# Editing a nanobody against dihydroneopterin aldolase

The target is 7,8-dihydroneopterin aldolase from Thermoclostridium stercorarium, an enzyme of folate synthesis. The binding site is mostly helical, with adjoining loops, and mixes charged, polar and hydrophobic side chains.

Target sequence: MLKIKLNNMQFYGYHGVLPEEKKLGQIFQVDVVVYISEECIKNDNLENTVNYVEIYNIVKNEIENQRYNLIEFLAERIAEKIHSFYSKPITRIIVRIRKPSAPINGILDYAEVEVDKNYG

Starting nanobody: QVQLVESGGGLAKPGGSLRLSCVATGTIFGILAMGWYRQAPGKDRELVAEILGNGRIFYADSVKGRFTISRDDAKNAVYLQMSDLKSEDTAVYYCNIVQPPGYYPNGDLSNYWGQGTRVTVSS

A model of the two together, with the target as the first chain:
Amino acid sequence: MLKIKLNNMQFYGYHGVLPEEKKLGQIFQVDVVVYISEECIKNDNLENTVNYVEIYNIVKNEIENQRYNLIEFLAERIAEKIHSFYSKPITRIIVRIRKPSAPINGILDYAEVEVDKNYG
Amino acid sequence: QVQLVESGGGLAKPGGSLRLSCVATGTIFGILAMGWYRQAPGKDRELVAEILGNGRIFYADSVKGRFTISRDDAKNAVYLQMSDLKSEDTAVYYCNIVQPPGYYPNGDLSNYWGQGTRVTVSS
Repeated sequence: MLKIKLNNMQFYGYHGVLPEEKKLGQIFQVDVVVYISEECIKNDNLENTVNYVEIYNIVKNEIENQRYNLIEFLAERIAEKIHSFYSKPITRIIVRIRKPSAPINGILDYAEVEVDKNYG
Repeated sequence: QVQLVESGGGLAKPGGSLRLSCVATGTIFGILAMGWYRQAPGKDRELVAEILGNGRIFYADSVKGRFTISRDDAKNAVYLQMSDLKSEDTAVYYCNIVQPPGYYPNGDLSNYWGQGTRVTVSS
């Protein structure tokens, strides 16, 4: 089993339930882990591999060009779109989204959600 | 250059039906997702229905069993058949088409939005 990880991708977006989140936006930090069947990676062939640049651009599009209230729903939509693009080689996707500037009445480094989707 | 042209909106009575159409002009090199979003007055835009490149379909709970999304790849079109319309379905409906990343690693996704078509449901 092969894992491809994209760690701490950062984008500006407008996801959230609070008015200031929707109006002002914030930075979102995203991790993606993609699990791939080793059988699909037996050849040095670009067309049969998972390309982390393509995954990056899918994540970028969802964060920058969509607006959702719940970041766990955003994480689910990201996983679904990545799997749709690479459905046969991918068996599991983990998406983590962090709000380092989350408007919480308290002191912490960030809020984080994690979605763990099994596809096969 | 790709442009999305939406049509089929209008006035309907509760329990009525409308069919929204969205046709892409220009060259489409693939489909990661096609979908319909809506924005009611004073509310945020929300996902209504989406069909992914692999055929998987997603519906918002508020429209399940009443709305049907479909696509016609030969026409580069996506449709939303709306049945059993309710007053809460009143909104501007926007088509969205997302092309996948380019064939080579350096390609960005293309993300297109229509201008919106108004649906009004009132007695």

All structures and binding outcomes here are predictions from modelled interfaces, not measurements. Numbering runs sequentially along each chain, without an antibody scheme. Residues belong to the binder unless marked as the target's. Each step edits the reference, the best design so far.

## Step 1

In CDR2, the G53 backbone hydrogen-bonds to target S84. In CDR3, L109 rests against target N57, I58 and N61. What does G53R + L109V do?

Result: The modelled interface improves, and this becomes the reference. R53 lies against target S84 and F85, while V109 keeps leucine's partners. The added packing may outweigh the backbone hydrogen bonds lost at 53 and 54, though neither edit is tested alone.

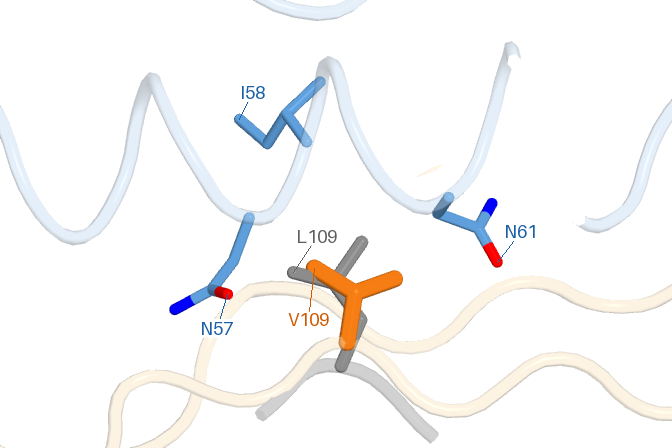
L109V beside target N57, I58 and N61, with the old side chain gray, the new one orange and target residues blue. Throughout, dashed lines are the polar contacts of just the one model drawn; the text goes by what most predictions agree on, which may be fewer bonds.

## Step 2

R56 in CDR2 forms a salt bridge with target E80. In CDR3, P101 touches target E54, I58 and F85, G102 has no steady partner, and N111 meets target N61 and N65. How does R56K + P101V + G102T + N111D fare?

Result: Predicted affinity decreases sharply, and no reliable pose emerges. Replacing proline and glycine together may reshape CDR3, but there are no contacts to check this against.

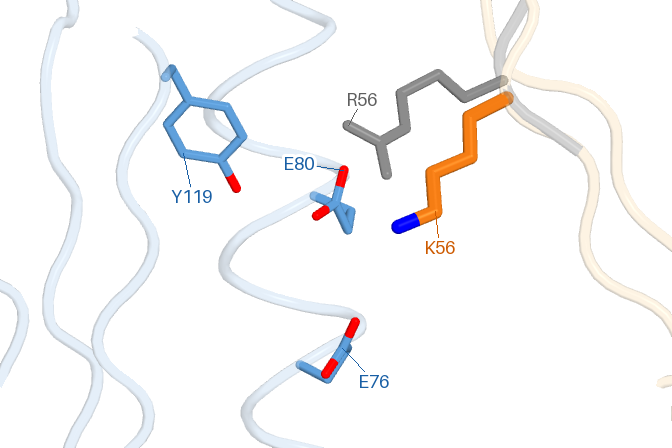
R56K near target E76, E80 and Y119.

## Step 3

L32 in CDR1 sits against target I58, K81 and F85, and P100 in CDR3 also touches that phenylalanine. What follows from L32I + P100M?

Result: The variant comes out behind in the prediction. I32 keeps the same partners, and M100 reaches target E54, I58 and F85, but P101 loses those very contacts. Methionine seems to replace its neighbor's packing rather than add to it.

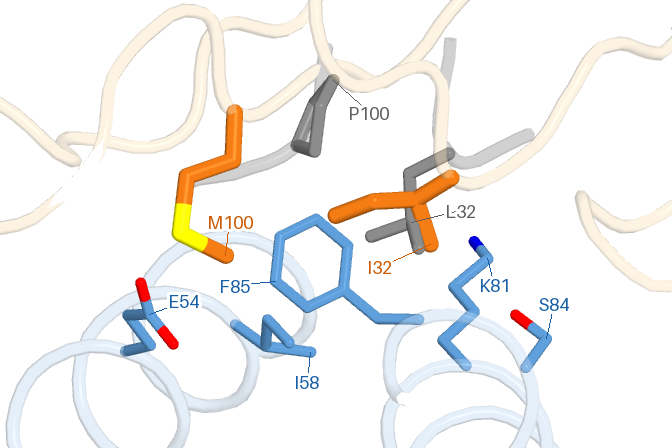
L32I and P100M with target E54, I58, K81, S84 and F85.

## Step 4

Within CDR3, V98 grazes target N61 and Q66, Q99 makes no lasting contact, and P100 touches target F85. What about V98I + Q99L + P100M?

Result: Predicted affinity increases, and all three edits are kept. I98 reaches target K81, M100 spans target E54, I58 and F85, and N111 regains a hydrogen bond to target N61. L99 has no steady partner. Unlike in step 3, P101 stays on target F85, so methionine's value may depend on its surroundings.

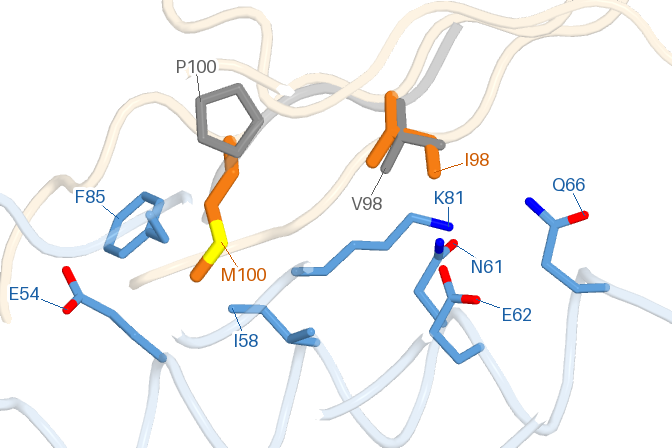
P100M and V98I among target E54, I58, N61, E62, Q66, K81 and F85.

## Step 5

The backbone of G107 in CDR3 hydrogen-bonds to target N57. N111 hydrogen-bonds to target N61 and packs against it and target N65. How does G107V + N111I compare?

Result: The modelled interface deteriorates badly. V107 preserves the backbone bond, but I111, with no polar side-chain group, retains only target N65. Framework D44 also loses its salt bridge to target K22. The missing polar contacts plausibly contribute.

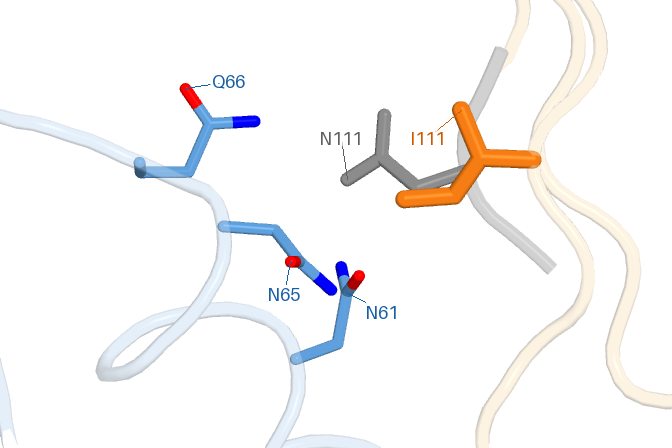
N111I beside target N61, N65 and Q66.

## Step 6

E50 in CDR2 pairs with the positive charges of target R77 and K81. In CDR3, Y104 brushes target N51, and the N106 backbone bonds to target N57. What happens with E50W + Y104N + N106I?

Result: Predicted affinity is far lower, with no dependable pose. E50W is a likely suspect, since it puts a bulky, neutral ring where an acid balanced the target's basic side chains.

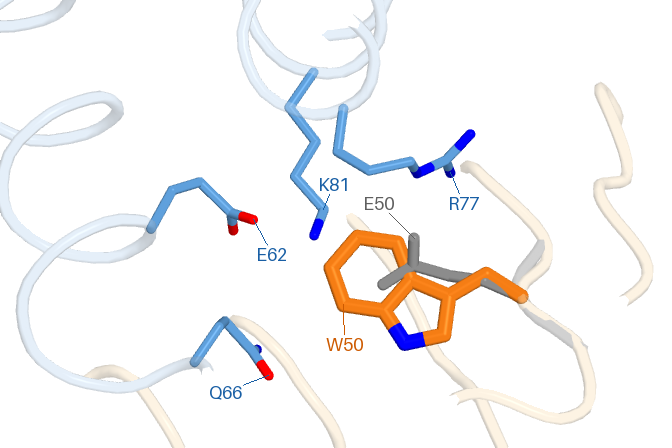
E50W laid onto the earlier design's pose, near target E62, Q66, R77 and K81.

## Step 7

G102 only skims target E54 and F85, while N106 has its backbone bond to target N57. Does G102T + N106D change the prediction?

Result: Predicted affinity is essentially unchanged, so the reference stays. T102 packs against target F85. D106 gives up its old bond, hydrogen-bonds to target N51 and touches target V53. These gains and losses may cancel.

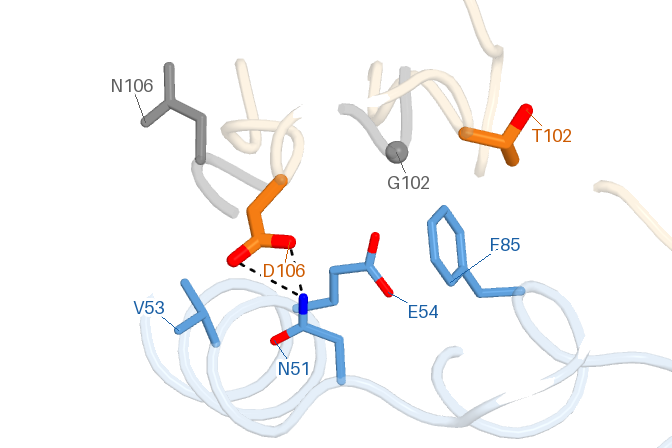
N106D and G102T with target N51, V53, E54 and F85.

## Step 8

E50 bridges target R77 and K81, and R53 lies against target F85. Where does E50G + R53M land?

Result: It comes out far behind in the prediction and lacks a credible pose. Glycine adds no bulk, so the feature shared with step 6 is loss of the negative charge, although R53M may also contribute.

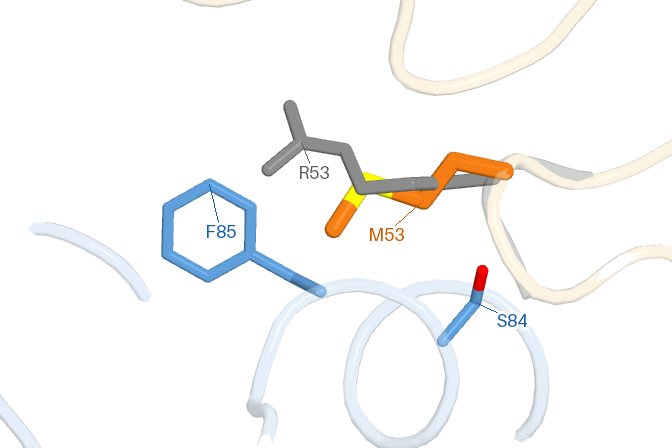
R53M laid onto the earlier design's pose, beside target S84 and F85.

## Step 9

L32 now contacts only target F85, and E50 still pairs with target R77 and K81. What does shortening both, L32A + E50D, do?

Result: Predicted affinity decreases greatly. D50 keeps the salt bridges, and A32 meets target S84 and F85, but the pose shifts. Y37 loses target Y68, and D44 trades target K22 for target R67. Shorter side chains may force the binder to move to reach its partners, so charge alone seems insufficient.

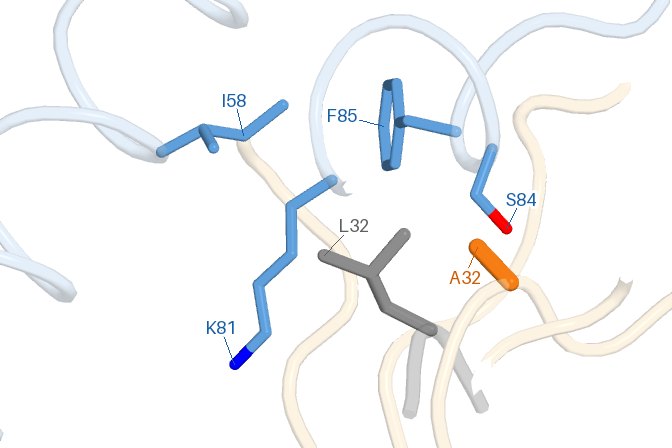
L32A near target I58, K81, S84 and F85.

## Step 10

In CDR2, L52 lies across target E80, K81 and S84, and F58 rests on target F73 and R77. What is the effect of the swap L52F + F58L?

Result: The modelled interface deteriorates markedly. Both positions keep their partners, so the local contacts explain little. Elsewhere, N96 loses its hydrogen bond to target Q66. Shape may matter: leucine lacks the flat face that phenylalanine offers an aromatic ring or an arginine.

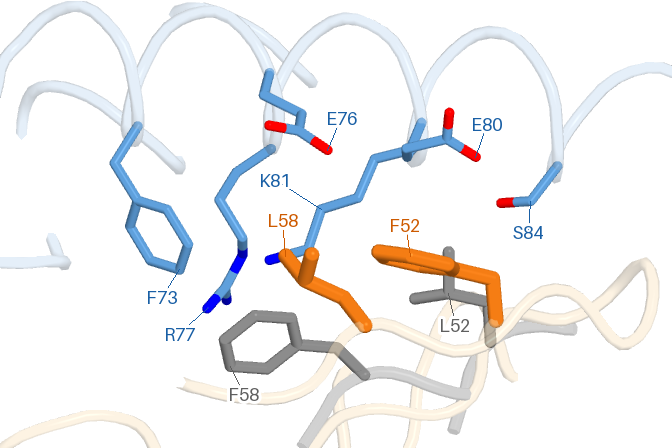
L52F and F58L with target F73, E76, R77, E80, K81 and S84.

## Step 11

G30 and I31 in CDR1 have no steady partners, L32 touches target F85, and G107 bonds to target N57 through its backbone. How does G30R + I31V + L32I + G107T fare?

Result: Predicted affinity is higher, and this is the new reference. R30 forms a salt bridge with target E54 and packs against target F85, which V31 grazes. I32 adds target K81. T107 keeps the backbone bond, adds a side-chain hydrogen bond to target N57 and touches target E54. The new polar pairings probably help, though the four edits cannot be separated.

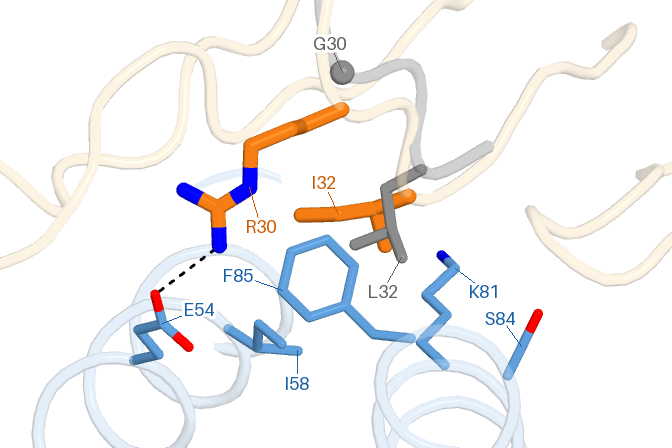
L32I and G30R beside target E54, I58, K81, S84 and F85.

## Step 12

R53 touches target F85 and makes a backbone bond to target S84. V109 nestles against target N57, I58 and N61. What comes of R53M + V109Y?

Result: The variant falls far behind in the prediction. M53 retains only the backbone bond, Y109 has no stable contact, and Y104 and T107 lose packing. Tyrosine may be too large for a spot that accepts leucine and valine.

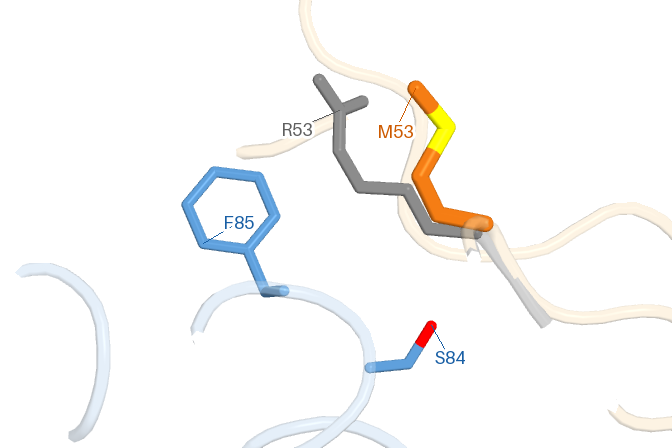
R53M next to target S84 and F85.

## Step 13

F58 covers target F73 and R77, and M100 spans target E54, I58 and F85. V109 and N111 both meet target N61, the latter with a hydrogen bond. What does F58D + M100L + V109L + N111T give?

Result: Predicted affinity is much lower, and the pose is uncertain. Leucine at 109 appears in the starting complex, making it a weaker suspect. Replacing the ring at 58 with a small acid is the most drastic change, but blame cannot be assigned.

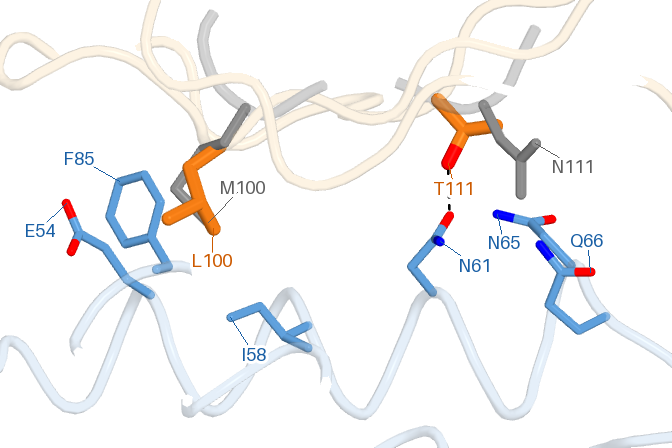
M100L and N111T among target E54, I58, N61, N65, Q66 and F85.

## Step 14

A33 in CDR1 brushes target K81. L52 packs against target E80, K81 and S84, F58 against target F73 and R77, and T107 hydrogen-bonds to target N57. How does A33S + L52W + F58H + T107V compare?

Result: The modelled interface deteriorates severely. S33 changes little, but H58 loses target R77 and V107 no longer bonds to target N57. W52 loses target S84, as do the hydrogen bonds from R53 and N54. Tryptophan may push CDR2 away from the helix.

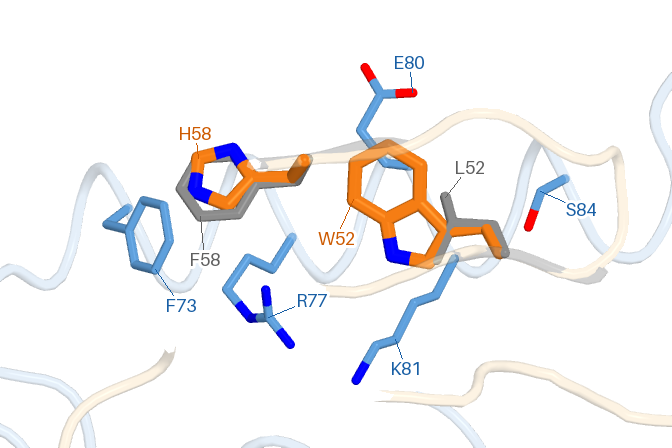
L52W and F58H with target F73, R77, E80, K81 and S84.

## Step 15

E50 and F58 both engage target R77, with E50 also reaching target K81 and F58 target F73. D108 in CDR3 grazes target N57. What happens with E50F + F58R + D108N?

Result: Predicted affinity decreases steeply, and no trustworthy pose is found. Removing the acid and adding an arginine beside target R77 could turn attraction into repulsion.

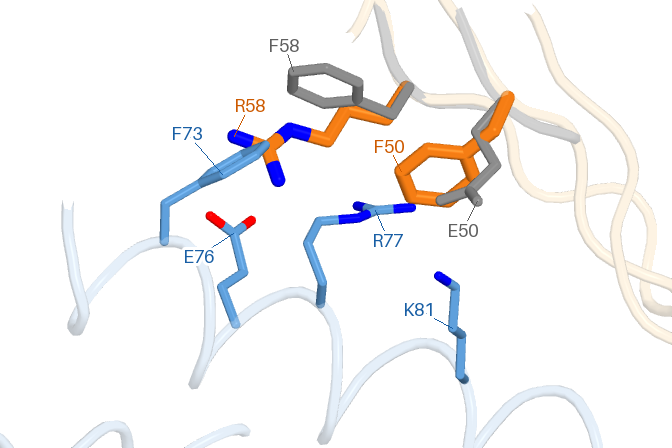
F58R and E50F laid onto the earlier design's pose, near target F73, E76, R77 and K81.

## Step 16

A33 skims target K81, R53 contacts target S84 and F85, and N111 hydrogen-bonds to target N61. R56 pairs with target E80 but sits near the like charge of target K117. What does A33G + R53V + R56K + N111D do?

Result: It comes out behind in the prediction. K56 keeps the salt bridge without the nearby like charge, and D111 keeps the hydrogen bond. However, V53 misses target F85, G33 loses touch, and packing by D111, D44 and L47 disappears. Several small losses may add up.

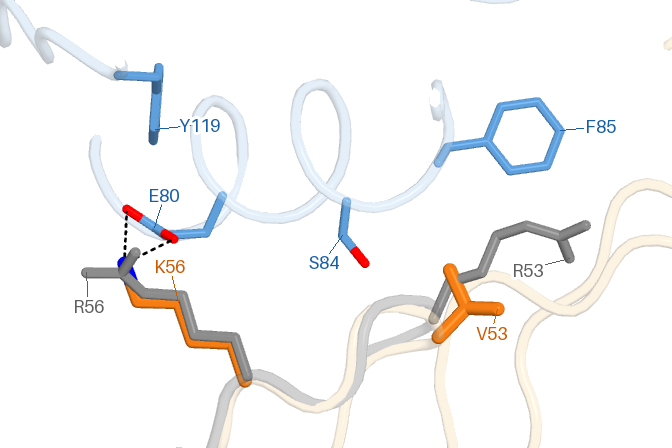
R56K and R53V beside target E80, S84, F85 and Y119.

## Step 17

L52 lies along target E80, K81 and S84, and N54 hydrogen-bonds to that serine through both backbone and side chain. What follows from L52D + N54L?

Result: Predicted affinity is far lower. D52 places a negative charge near target E80 and packs only against target S84. L54 touches target S84 and S87 but makes no hydrogen bonds. Repulsion and lost bonding are both likely contributors.

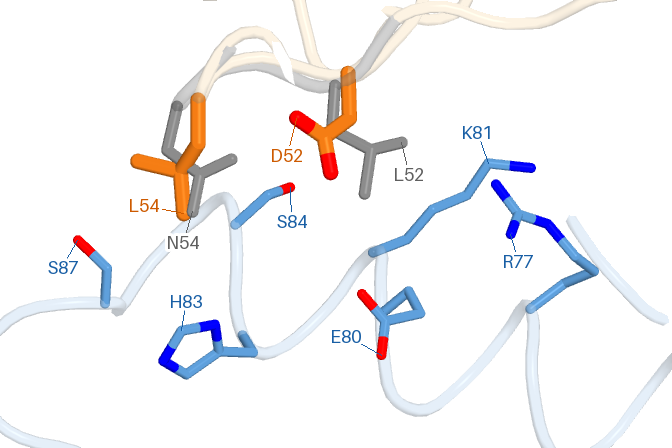
L52D and N54L with target R77, E80, K81, H83, S84 and S87.

## What the predictions favor

The best design comes from step 11 and carries G30R + I31V + L32I + G53R + V98I + Q99L + P100M + G107T + L109V. Its modelled interface is confident, and its predicted affinity is far higher than at the start.

Final nanobody: QVQLVESGGGLAKPGGSLRLSCVATGTIFRVIAMGWYRQAPGKDRELVAEILRNGRIFYADSVKGRFTISRDDAKNAVYLQMSDLKSEDTAVYYCNIILMPGYYPNTDVSNYWGQGTRVTVSS

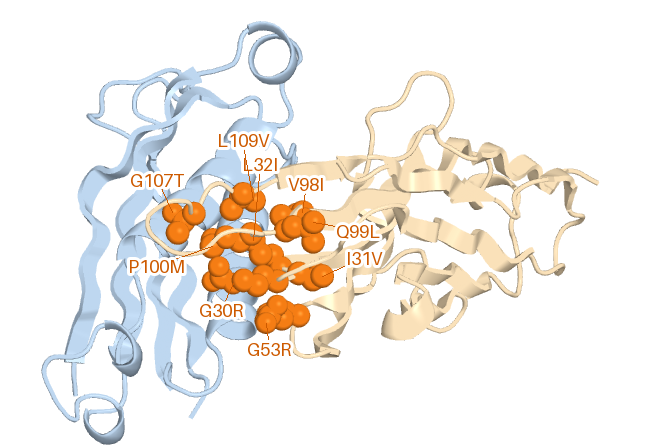
The final complex, with the target pale blue, the binder pale orange and side chains that differ from the start as orange spheres.

Because edits come in groups, preferences at single positions are inferences. In CDR2, the predictions favor glutamate at 50 facing target R77 and K81, phenylalanine at 58 against target F73 and R77, and leucine at 52. Asparagine at 54 bonds to target S84, and a positive charge at 56 pairs with target E80.

Around target F85, they favor packing from I32, M100 and the long side chains of R30 and R53, with R30 also countering target E54. Along target N57 to N61, they favor a compact aliphatic residue at 109, flanked by the hydrogen-bonding T107 and N111.

The changes to avoid are neutralizing or shortening E50, replacing F58, putting an acid or a large ring at 52 or tyrosine at 109, and making 54 or 111 hydrophobic. Each appears only in designs with much lower predicted affinity.